# Changing a minibinder against a Burkholderia DUF2384 protein

The target was a DUF2384 domain-containing protein from Burkholderia.

Target sequence: MPIVSAQHFAAALHIDMQTLARLAHVHRNTISRLPGAESVQKYLRDALRVIRAATDISGDIRSTLFWYRNDPLPTFGYKTAEELISEGRTEDLLRYC

Starting minibinder: NKMKEFFRKAKKEFDEFLEKYGVEPPEDVKNVLKVIDEYLKDPDPDPDNELVVLMLYAPTIQAFVDDVKREVRKLQ

Structure prediction before any mutation:
Amino acid sequence: MPIVSAQHFAAALHIDMQTLARLAHVHRNTISRLPGAESVQKYLRDALRVIRAATDISGDIRSTLFWYRNDPLPTFGYKTAEELISEGRTEDLLRYC
Amino acid sequence: NKMKEFFRKAKKEFDEFLEKYGVEPPEDVKNVLKVIDEYLKDPDPDPDNELVVLMLYAPTIQAFVDDVKREVRKLQ
């Protein structure tokens, strides 16, 4: 199974590895030492499913990335997509998209 | 692969853009170009990694191109 690059993902969102680790609920050392760890990879692939779905709707990846990090969603208590995925609510968010 | 074709075309156009405007790409653009080159060498790219490459490309390379064009328009 190919490994999704945590480093490239974090760079694309302009977040550091400590922030990514916090969102994924892992220690930073898990990402650096075990980038293929199931917990890290599940988080990354969940986020990418949402980003893909949102981009299919918006037609514009740049708008999607801004939305992903910054847009509070009234349906979800004004949490961002990023926060919802961190909380394990990926499937609820995908249904909304 | 349509995404590979997209990136091959985008790279060619970007190289032509750099020559046309006589500009040197900044380090973040150079780093993203390296990631694109590695993606293009992968004969069976993972669709999620492919999306990450697109996520890097758009806010970096596209933004740089837009910025250069905007600066040129100010001189006209």

All structures and binding effects here were computed rather than measured, and may be mistaken.

## L56F and A58Q

Against the target, the L56F/A58Q form was predicted to perform far worse than the parent, meaning the best design so far. In the binder's third helix, L56 had rested against target H8, A11 and A12, but phenylalanine lost A12. Glutamine gave up A58's contact with target R62 and only grazed target I61. Either larger side chain may have fitted poorly.

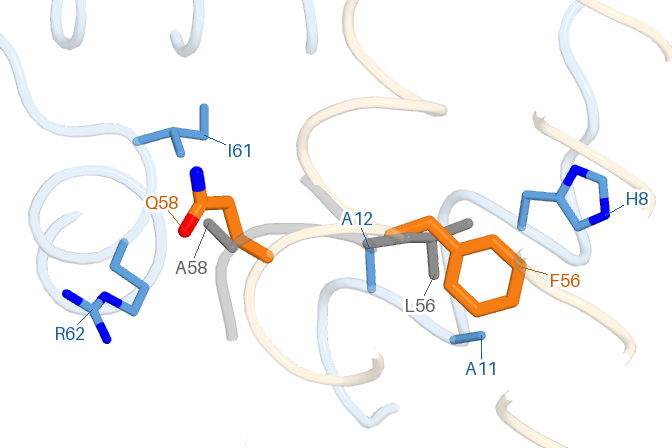
L56F and A58Q near target H8, A11, A12, I61 and R62, with old side chains gray, new ones orange and target residues blue. Each close-up shows one of several predicted models, with close polar atoms joined by dashes; the discussion ignores those that don't recur across predictions.

## E13K and N49D

After E13K and N49D, the binder was expected to bind far more loosely, and no reliable complex emerged. E13, in its first helix, had made no lasting target contact, whereas N49 had hydrogen-bonded to the backbone of target I3 and S5. Aspartate lacks asparagine's hydrogen-bond donor, which may have mattered.

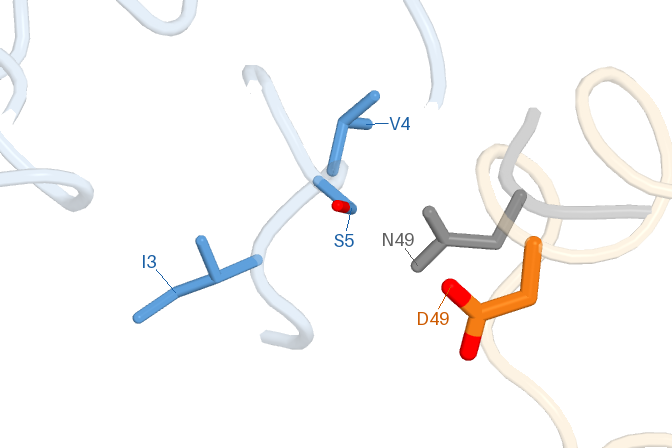
N49D, overlaid on the parent's pose, beside target I3, V4 and S5.

## A58D and D66E

A58D with D66E appeared to impair predicted binding severely. D58 formed a salt bridge to target R62, but lay near the negative target D60. Meanwhile, E66 lost the bridge that D66 had made to the same arginine. The mutant seemingly traded one bridge for another while adding repulsion.

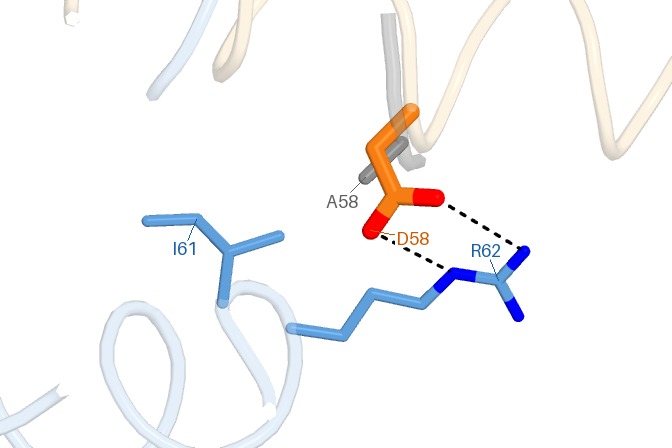
A58D beside target I61 and R62.

## N49K and M55F

With N49K and M55F, the modelled binder appeared to bind much less tightly and could not be placed with confidence. Lysine replaced the amide that had bonded to the target backbone. M55 had nestled among target F9, A12, L13, L48, I51, I61 and L65, a hydrophobic pocket that might suit a flexible chain better than a rigid ring.

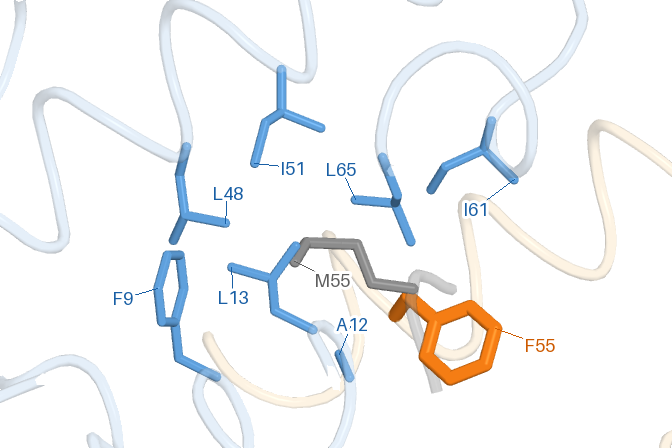
M55F among target F9, A12, L13, L48, I51, I61 and L65.

## D46N and Q62R

For the D46N/Q62R mutant, computed binding strength shrank sharply. In a binder loop, neutral N46 still touched target P2 but lost the salt bridge to target R45. Binder Q62, once only skimming target R62, became a positive charge beside it. Both changes plausibly worsened the match to the target's arginines.

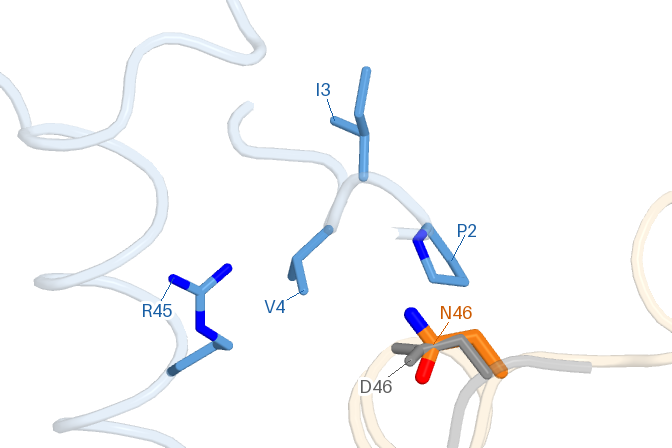
D46N near target P2, I3, V4 and R45.

## P47L and D66E

The P47L/D66E form performed far worse than the parent in the prediction, which left its position uncertain. P47, at the start of the third helix, had made a backbone hydrogen bond to target R52, and D66 had paired with target R62. Losing proline's rigidity or lengthening the acid could have disturbed these anchors.

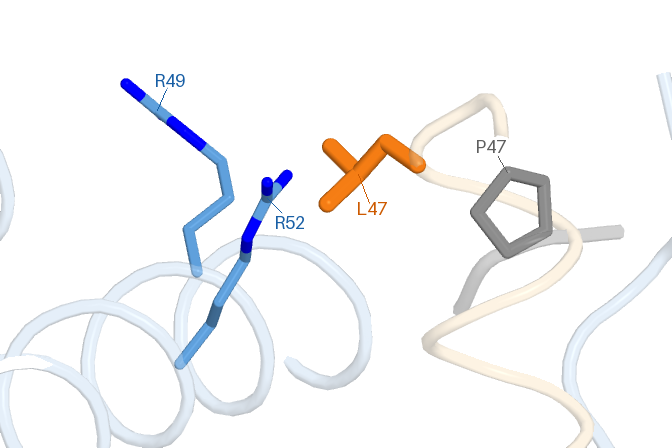
P47L beside target R49 and R52.

## L51G and L56F

After L51G and L56F, predicted binding was far looser, with no dependable arrangement of the two proteins. L51 had leaned on target L48 and R52; glycine offers no side chain for that and also tends to destabilize helices. L56F again replaced the leucine facing target H8, A11 and A12, so the cause remained ambiguous.

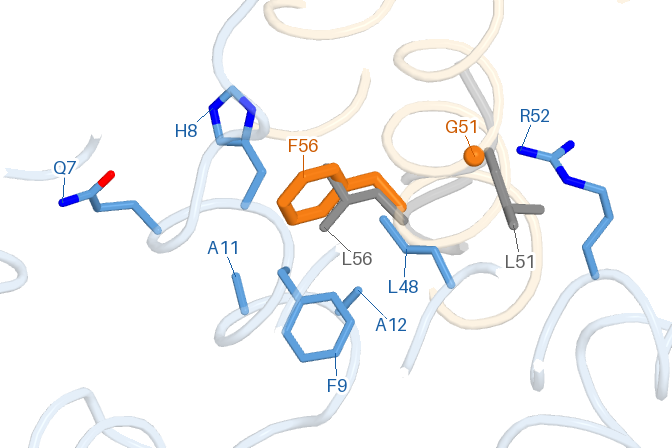
L51G and L56F, overlaid on the parent's pose, near target H8, A11, A12, L48 and R52.

## P47K and N49D

P47K with N49D appeared to weaken computed binding greatly, leaving no trustworthy complex to inspect. Both original residues had made hydrogen bonds, P47 to target R52 and N49 to target I3 and S5. Lysine may have been unwelcome near the target's arginines, and aspartate again removed a donor.

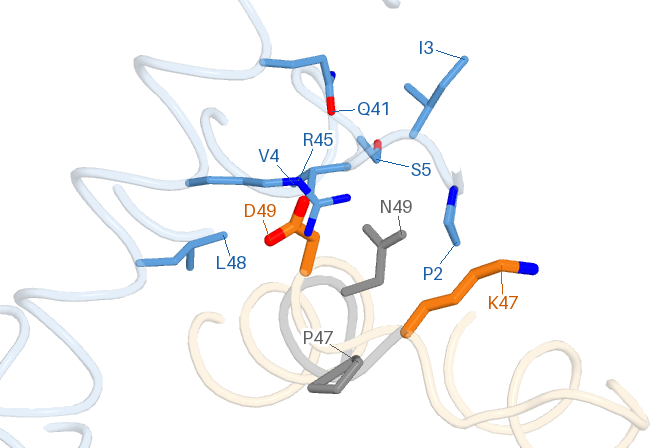
P47K and N49D, overlaid on the parent's pose, near target I3, S5, R45 and L48.

## N49E and P59M

With N49E and P59M, the binder was predicted to hold the target more tightly. E49 kept a hydrogen bond to the backbone of target S5 and exchanged the one to target I3 for one to target H8. Its extra reach may explain why this acid was tolerated when the aspartate mutants fared badly.

P59 had scarcely met target R62, whereas methionine lay against target A12, R62 and L65. Removing a mid-helix proline may also have steadied the binder, although neither change was tested alone. Binder M55 lost contact with target L13. This mutant became the parent.

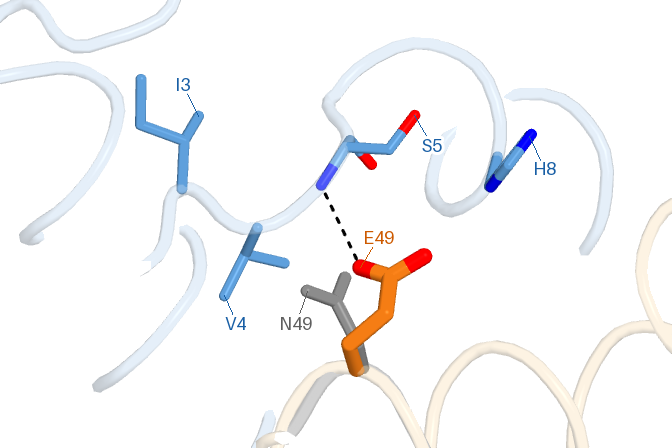
N49E beside target I3, V4, S5 and H8.

## L51I and L56W

For the L51I/L56W mutant, predicted binding strength fell steeply. Binder I51 still met target L48 and R52, and W56 still met target H8, A11 and A12. The contacts did not explain the loss.

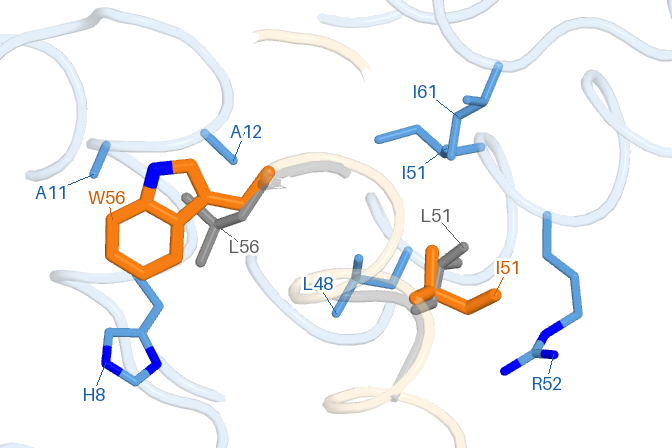
L51I and L56W near target H8, A11, A12, L48 and R52.

## D48S and V52L

Against the target, the D48S/V52L form was computed to perform worse than the parent. Serine surrendered D48's salt bridges to target R45 and R52, while leucine kept V52's contacts with target F9 and L48 but lost H8. Binder D46 also lost its salt bridge, and E49 its bond to target S5, suggesting that the surrounding polar network had loosened.

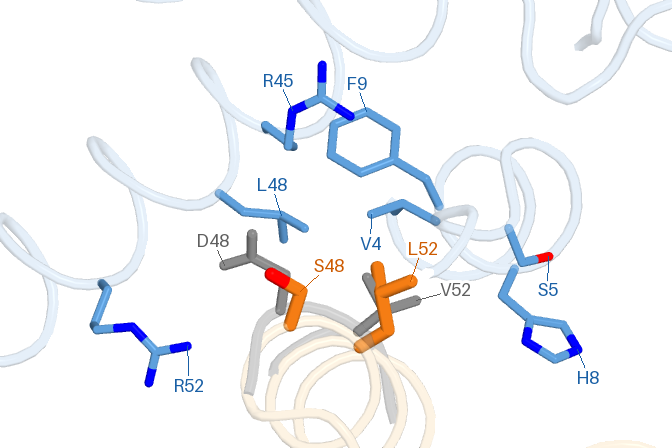
D48S and V52L near target H8, F9, R45, L48 and R52.

## V52A and L56I

After V52A and L56I, the binder was expected to bind much more loosely. Alanine lost valine's contact with target F9 and only brushed target H8 and L48. Isoleucine retained target A11 and A12 but lost H8. Together they probably left the target's H8 and F9 poorly covered.

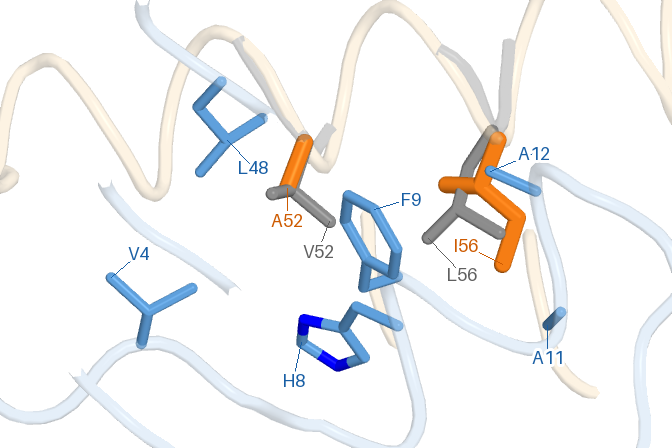
V52A and L56I near target H8, F9, A11, A12 and L48.

## V52I and M55I

V52I with M55I appeared to impair modelled binding. I52 preserved valine's partners, but I55 kept only target A12, I61 and L65, losing F9, L48 and I51. The shorter, branched side chain apparently could not reach as far into the pocket as methionine.

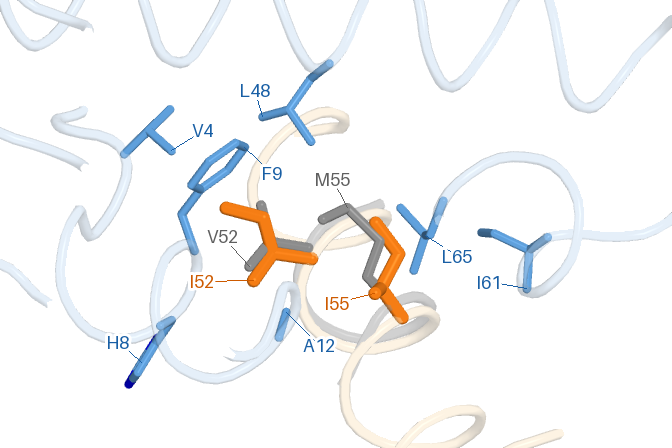
V52I and M55I among target H8, F9, A12, L48, I61 and L65.

## L51F and T60Y

With L51F and T60Y, the binder appeared to bind more tightly in the prediction. Phenylalanine kept target R52 and exchanged target L48 for the hydrophobic target I51 and I61. T60 had lacked a stable partner, but tyrosine lay against target A11 and H14, hydrogen-bonding to H14 and to the backbone of A11. Its ring and hydroxyl thus extended the interface. Either change could have helped, and both joined N49E and P59M in the new parent.

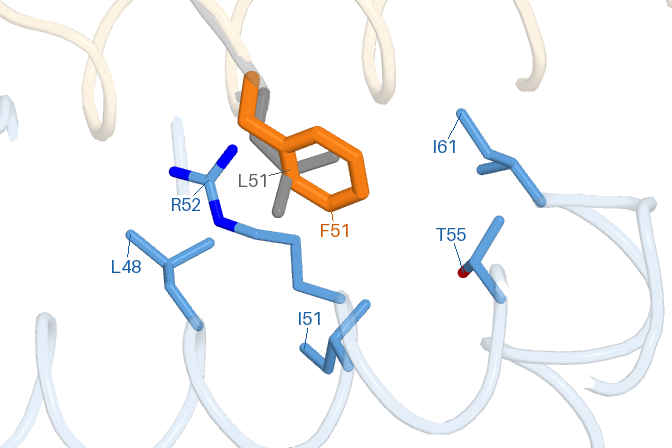
L51F among target L48, I51, R52, T55 and I61.

## E49Q and L54M

For the E49Q/L54M mutant, predicted binding strength persisted at about the parent's level. Glutamine reproduced glutamate's hydrogen bonds to target S5 and H8, suggesting that reach and bonding mattered more than charge. Methionine touched target I61 as leucine had. The parent was retained.

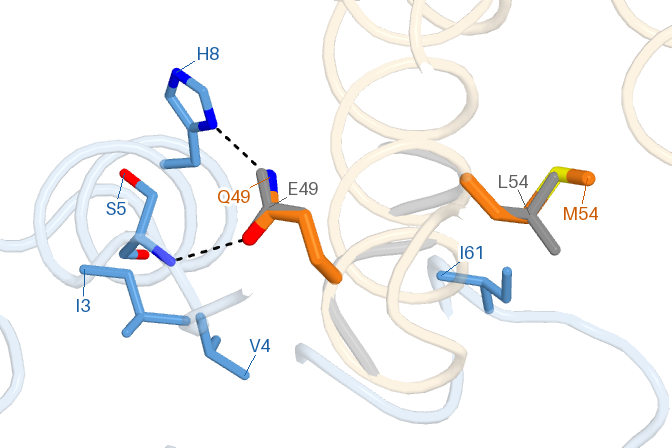
E49Q and L54M near target S5, H8 and I61.

## E49T and L56Y

The E49T/L56Y form was predicted to perform worse than the parent. Threonine, probably too short, lost the hydrogen bonds to target S5 and H8. Tyrosine kept leucine's partners, but neighbouring binder M55 lost target L48 and I51, hinting at poorer seating in the pocket.

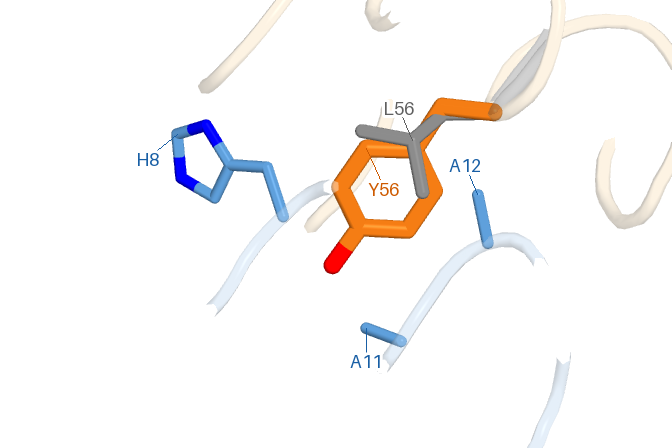
L56Y beside target H8, A11 and A12.

## V35Y and D48F

After V35Y and D48F, modelled binding was far looser. In the binder's second helix, Y35 touched target H8 as valine had. F48 lay against target R45, L48 and R49 but could not replace aspartate's salt bridges to target R45 and R52. As with serine here, the missing charge was a likely contributor.

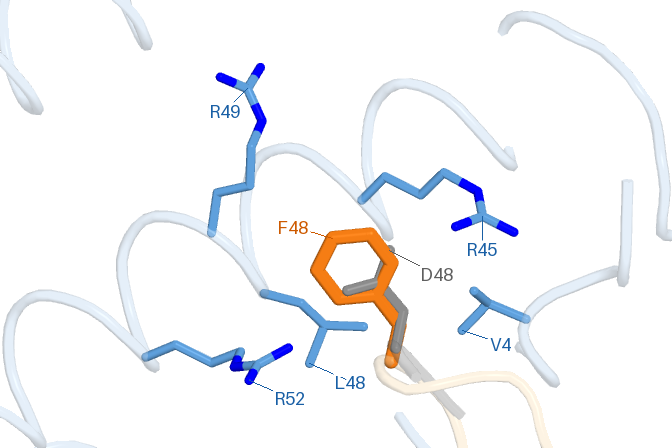
D48F among target V4, R45, L48, R49 and R52.

## Y60A and A63F

Y60A with A63F appeared to reduce predicted binding. Alanine lost all of tyrosine's interactions with target A11 and H14. F63, like the alanine before it, hardly reached target R62 and seemingly offered little compensation.

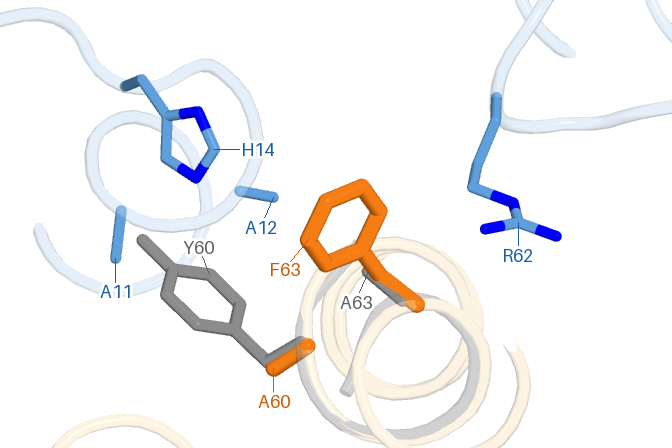
Y60A and A63F near target A11, A12, H14 and R62.

## The changes carried forward

The best design combined N49E, L51F, P59M and T60Y, and was predicted to bind far better than the start, with a confidently modelled interface.

Final sequence: NKMKEFFRKAKKEFDEFLEKYGVEPPEDVKNVLKVIDEYLKDPDPDPDEEFVVLMLYAMYIQAFVDDVKREVRKLQ

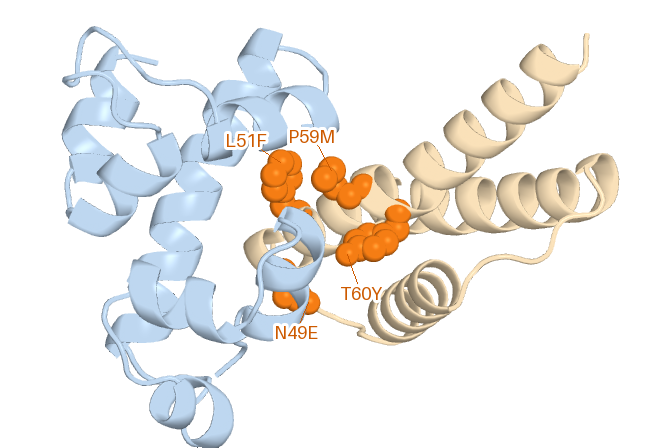
The final complex, with the target pale blue, the binder pale orange and the changed side chains as orange spheres.

## What the predictions favored

Because changes came in pairs, preferences at single positions remained inferences. The predictions favored a hydrophobic face on the binder's third helix: flexible M55 in the pocket, medium-sized V52 and L56 around target H8, aromatic F51 against target I51 and I61, and M59 against target R62 and L65. Leucine or methionine served at binder position 54.

Around that face, they favored aspartates at binder positions 46, 48 and 66 to pair with target R45, R52 and R62, with P47 retained at the helix start. Glutamate or glutamine at 49 supplied hydrogen bonds to target S5 and H8, and tyrosine at 60 reached target A11 and H14.

The predictions argued against aromatic residues at binder position 56, very small ones at 51 or 52, and branched or rigid replacements for M55. They also disfavored removing the acids that met the target's arginines, or placing like charges beside target D60 or R62.